# Fitting a minibinder to a DUF2922 protein

A phenylalanine provides the only aromatic ring at this site on the DUF2922 domain-containing protein of Moorella thermoacetica, amid aliphatic and polar neighbours.

Target sequence: MPTKRLELIFQNAAGRRTTLVIQEPRENLTEADVRAAMDLILARNIFTSPGGDLTAITGARIVTRDVTDIIAS

Starting minibinder: EEEEEEEEDDEKVEEVVDIIAELVEEREEDEDINALVQAMVNIAKSAKLSRKQFEKVFRRILKRLRKNGKPYLIERVEVIFLVIFILLFPDP

All structures and binding effects here come from computation, not measurement. Each candidate mutates the best design so far and is compared with it. Residues belong to the binder unless marked as the target's.

## Candidate 1

What follows from K to R at position 45, E to D at 75 and L to Y at 87?

Result: The candidate ranks far worse. L87 in helix 4 normally nestles among target L6, I22, L29 and A37, where tyrosine may be too bulky. The mutant complex cannot be modelled reliably, so the cause is uncertain.

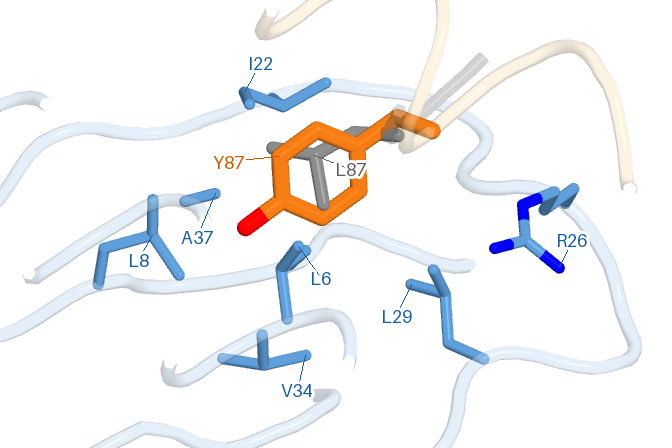
L to Y at position 87 near target L6, I22 and L29, with the old side chain gray, the new orange and the target blue. Only one of the repeated predictions is pictured each time, with dashes for its possible hydrogen bonds; the text follows the consensus of the predictions, so the two can differ.

## Candidate 2

How do I to A at position 33, N to S at 34 and R to H at 76 fare?

Result: They are predicted to be harmless, but are not kept. The smaller helix 2 residues lose packing against target I46 and L20, while H76 and I80 meet target I46, perhaps compensating.

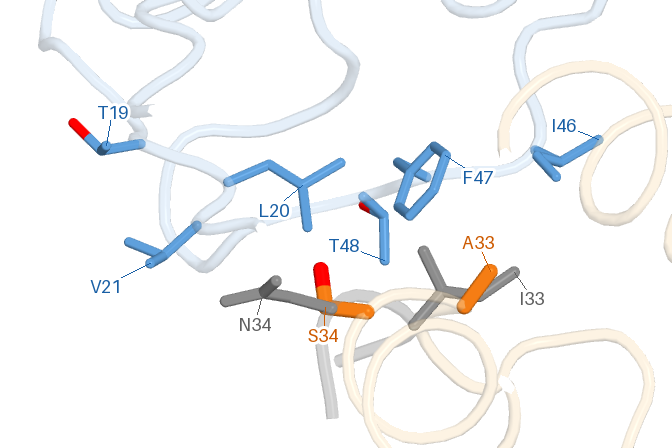
I to A at position 33 and N to S at 34, near target L20, I46 and F47.

## Candidate 3

What about V to S at position 41, I to G at 86 and L to V at 87?

Result: Binding is predicted to be worse. G86 gives up target D33 and A37, and V87 falls short of target L29 and A37. The end of helix 4 probably needs more bulk.

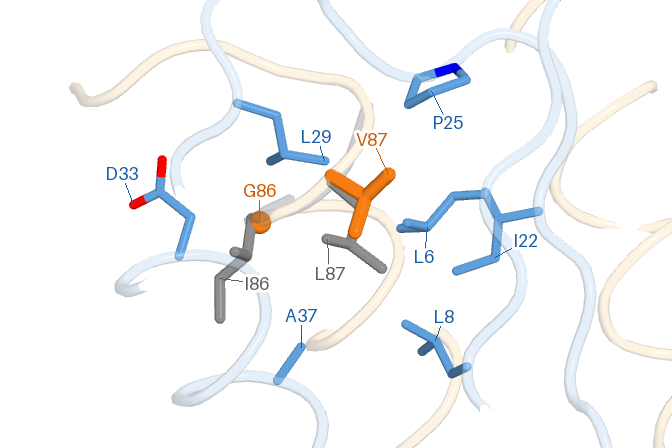
I to G at position 86 and L to V at 87, near target L29, D33 and A37.

## Candidate 4

What comes of V to L at position 37, Y to H at 72 and D to P at 91?

Result: This ranks far better and becomes the best design so far. The longer L37 in helix 2 trades target L20 for target I22 and F47, plausibly filling that hydrophobic surface better. Positions 72 and 91 make little or no contact, though no mutation is tested alone.

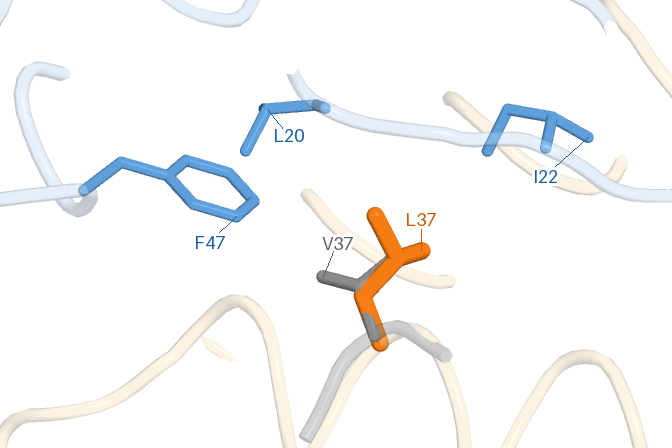
V to L at position 37, near target L20, I22 and F47.

## Candidate 5

How do N to M at position 34, R to V at 76 and I to V at 80 compare?

Result: They are computed to be unfavorable. M34 adds target T18 and F47, and V76 meets target I46, so contacts do not explain the decline. Valine's low helix propensity may matter.

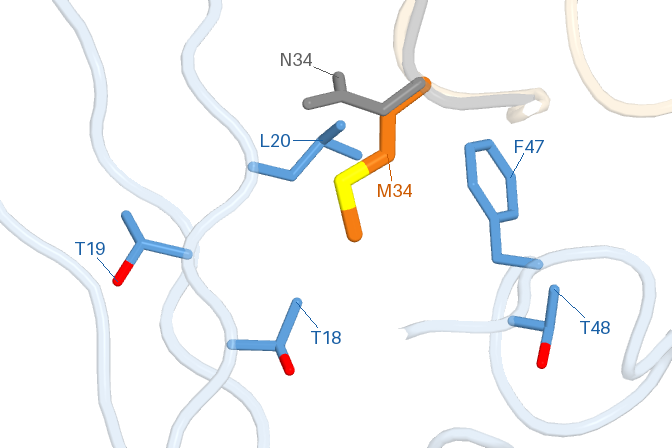
N to M at position 34, near target T18, L20 and F47.

## Candidate 6

What happens with I to R at position 33 and L to T at 88?

Result: The pair is predicted to diminish binding. R33 still lies against target I46 and F47, possibly an awkward place for a charge. T88 in helix 4, like the leucine, only grazes the target.

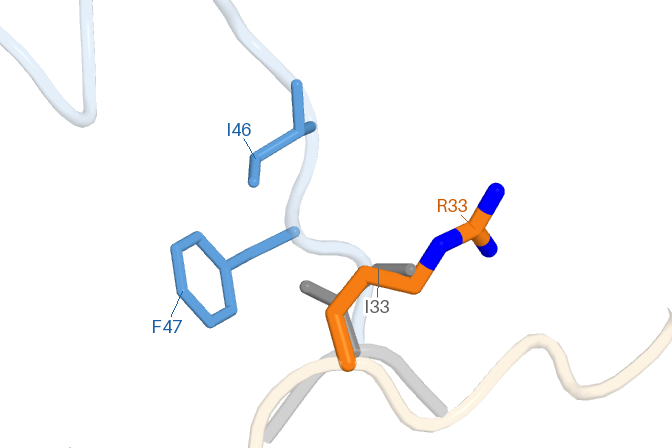
I to R at position 33, near target I46 and F47.

## Candidate 7

What do R to Y at position 76 and E to M at 78 do?

Result: These helix 4 mutations are predicted to be very harmful. Y76 rests on target I46, but uncharged M78 forfeits the salt bridge to target R44. Either could be responsible.

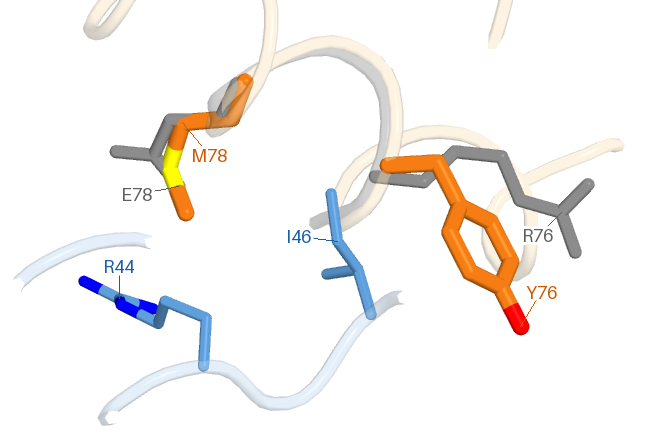
R to Y at position 76 and E to M at 78, near target R44 and I46.

## Candidate 8

How does I to A at position 33 fare with A to N at 39?

Result: The candidate is predicted to bind better and becomes the best design so far. A33 keeps its packing and gains a backbone hydrogen bond with target I46, while loop residues E31 and D32 reach target T48. N39 makes no lasting contact. Alanine may allow a closer approach, depending on its surroundings, since candidate 2 shows no such gain.

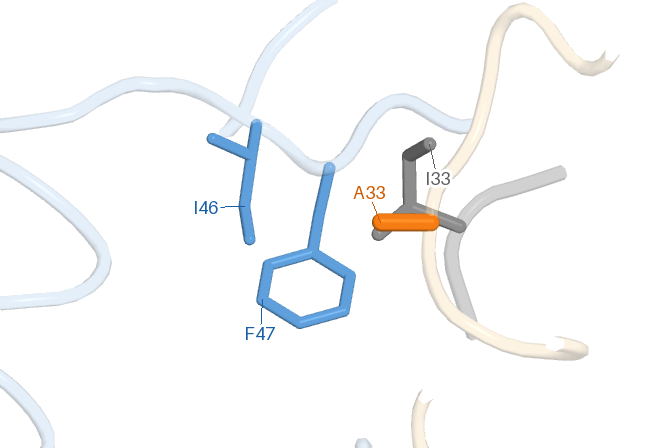
I to A at position 33, near target I46 and F47.

## Candidate 9

What about V to I at position 83, L to I at 87 and F to Y at 89?

Result: The ranking is about level, and nothing is kept. I83 adds target F47, while I87 picks up target I22 as L37 loses it, suggesting an even exchange.

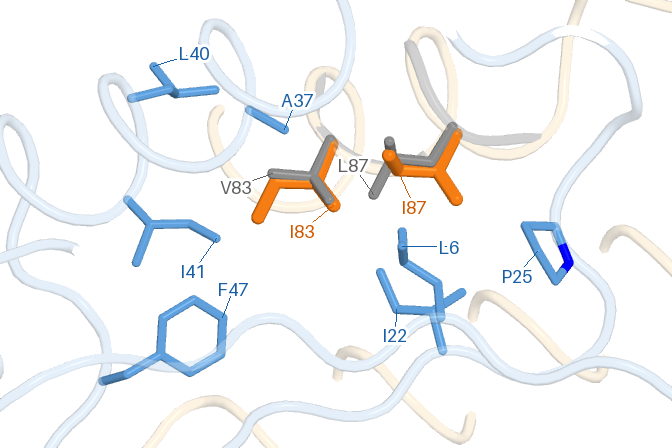
V to I at position 83 and L to I at 87, near target I22, I41 and F47.

## Candidate 10

And V to I at position 83 with only L to I at 87?

Result: These are also predicted to be harmless, and are not kept. Comparison with candidate 9 suggests that tyrosine at loop position 89 matters little, consistent with a hydrogen bond to target R26 made through the binder's backbone.

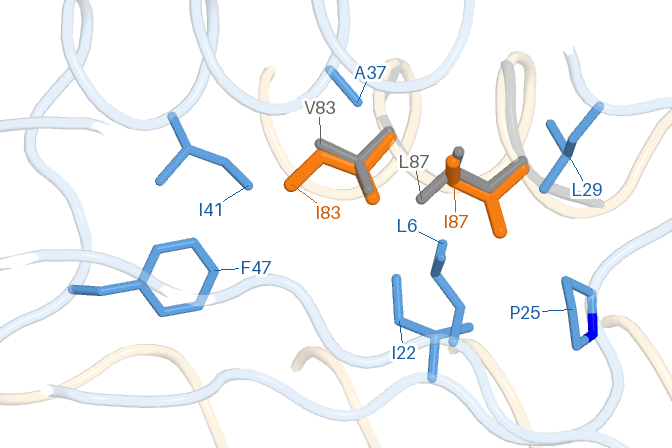
V to I at position 83 and L to I at 87, near target L6, L29 and I41.

## Candidate 11

What follows from Q to E at position 38 and E to R at 75?

Result: Predicted binding is far worse. Position 38 in helix 2 loses its hydrogen bond to the backbone of target V21. Both salt bridges to target R44 vanish, and R75 may repel that arginine.

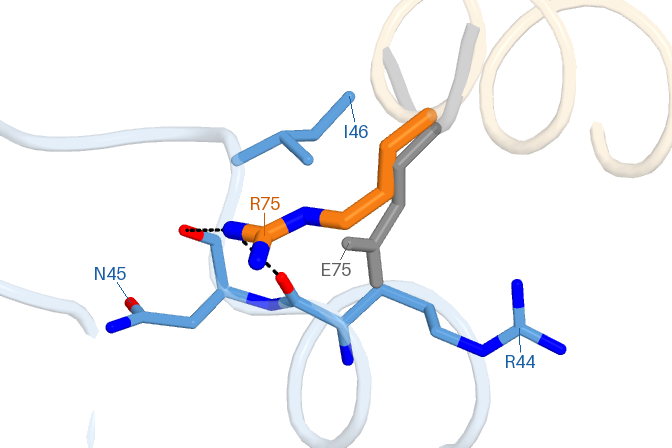
E to R at position 75, near target R44 and I46.

## Candidate 12

How do R to Y at position 76 and L to I at 87 fare?

Result: They rank far worse. I87 stays well packed, but E31 and D32 leave target T48. Because I87 is tolerated in candidates 9 and 10, suspicion falls on Y76, shared with candidate 7.

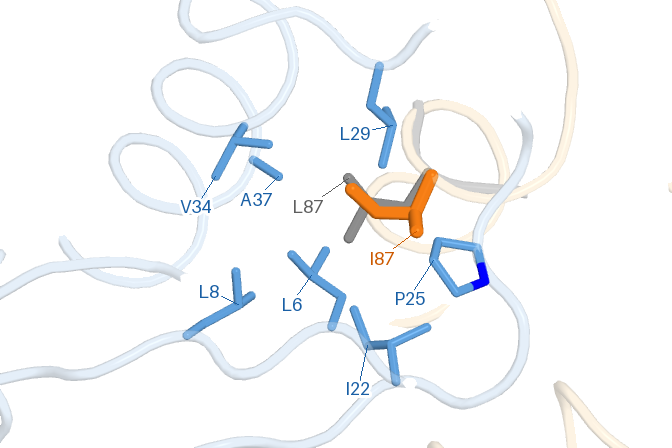
L to I at position 87, near target L6, I22 and L29.

## Candidate 13

What comes of E to K at position 11, E to A at 15 and Q to E at 38?

Result: The set is computed to be unfavorable. The helix 1 positions have no stable target contact. Glutamate at 38 cannot donate glutamine's hydrogen bond to target V21, and its charge may be unwelcome.

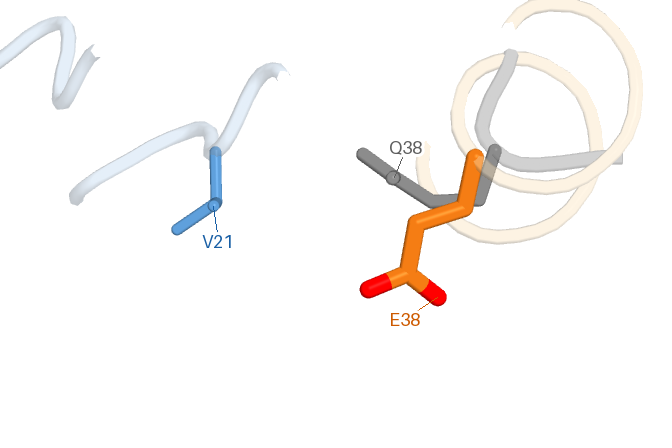
Q to E at position 38, near target V21.

## Candidate 14

What happens with N to M at position 34, K to N at 45 and I to S at 86?

Result: They are predicted to diminish binding sharply. M34 reaches target F10, T18 and L54, and N45 shifts from target E24 to Q23. Likelier costs are that small, polar S86 abandons target D33, A36 and A37, and that contacts with target T48 disappear.

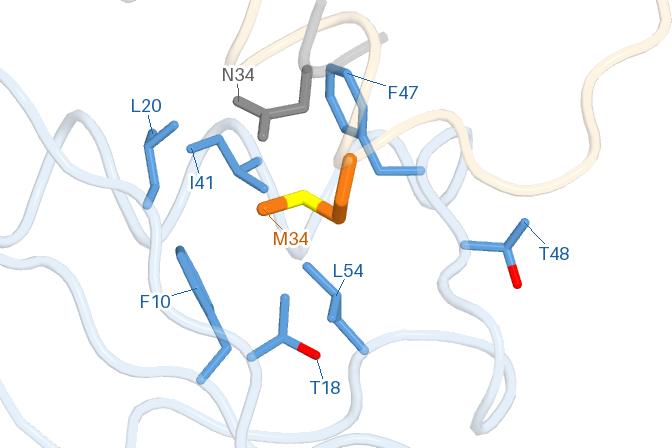
N to M at position 34, near target F10, T18, F47 and L54.

## Candidate 15

What do Q to W at position 38 and F to W at 89 do?

Result: The candidate ranks worse. W89 retains its backbone bond, while W38 leaves target V21 for Q23. Hydrogen bonds to target I46 and T48 also go, so the large ring may displace helix 2.

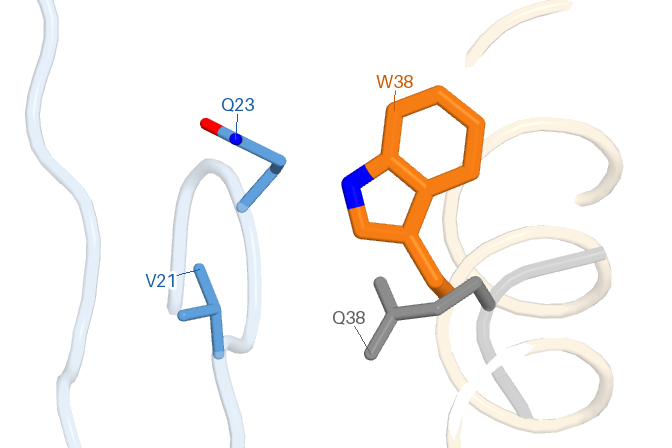
Q to W at position 38, near target V21 and Q23.

## Candidate 16

How do L to I at position 37, E to A at 75 and F to Y at 89 compare?

Result: They are computed to be very unfavorable. I37 loses target I22, and A75 cannot form a salt bridge with target R44. Both are plausible causes, since Y89 is tolerated in candidate 9.

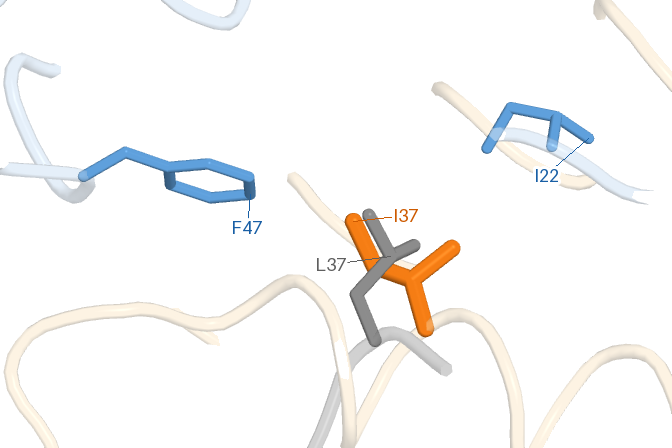
L to I at position 37, near target I22 and F47.

## Candidate 17

What about L to M at position 37, V to Y at 79 and L to I at 87?

Result: This is predicted to bind far worse. The mutated residues keep most of their partners, yet contacts with target T48 are lost. Bulky Y79, against target L40, R44 and I46, may wedge the proteins apart.

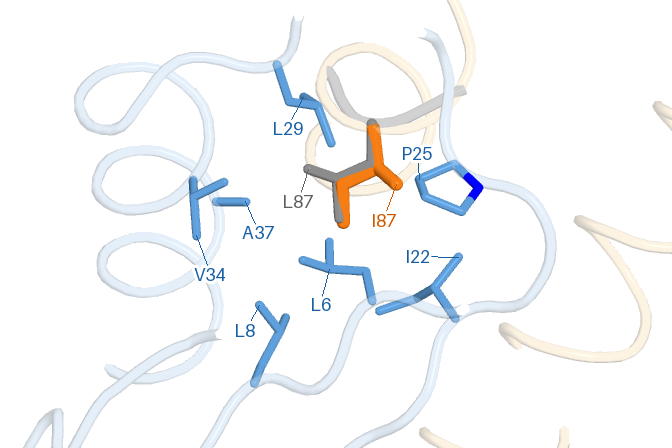
L to I at position 87, near target L6, I22 and A37.

## Candidate 18

What follows from Q to I at position 38 and P to D at 90?

Result: The pair ranks about the same and is not kept. Loop residue D90 only brushes target R26 and N28. I38 drops the bond to target V21, so that loss alone probably does not explain the glutamate and tryptophan outcomes.

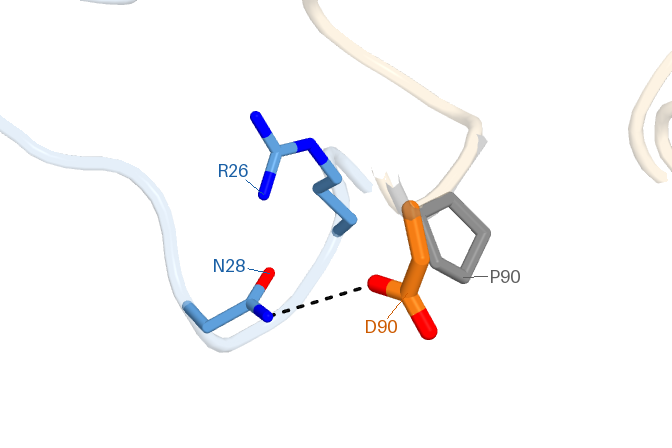
P to D at position 90, near target R26 and N28.

## What this target wants

Candidate 8 is the best overall and ranks far better than the start. It carries L37, H72 and P91 from candidate 4, plus A33 and N39.

Final sequence: EEEEEEEEDDEKVEEVVDIIAELVEEREEDEDANALLQNMVNIAKSAKLSRKQFEKVFRRILKRLRKNGKPHLIERVEVIFLVIFILLFPPP

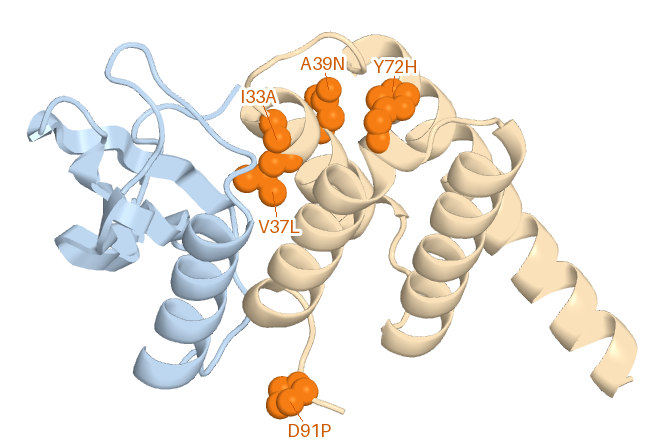
The final complex, with the target pale blue, the binder pale orange and mutated side chains as orange spheres.

In helix 2, the predictions favor leucine at 37 against target I22 and F47, and a small alanine at 33 beside target I46, with the preceding loop reaching target T48. In helix 4, they favor glutamates at 75 and 78 for target R44, compact hydrophobic residues at 79 and 83, isoleucine at 86, and leucine or isoleucine at 87. Backbone groups at 86, 87 and 89 hold target R26.

They disfavor candidates with tyrosine at 76, 79 or 87, arginine at 33, methionine at 34, glutamate or tryptophan at 38, a tiny residue at 86, or no acid at 75 or 78. Because mutations come in groups, these individual preferences remain inferences.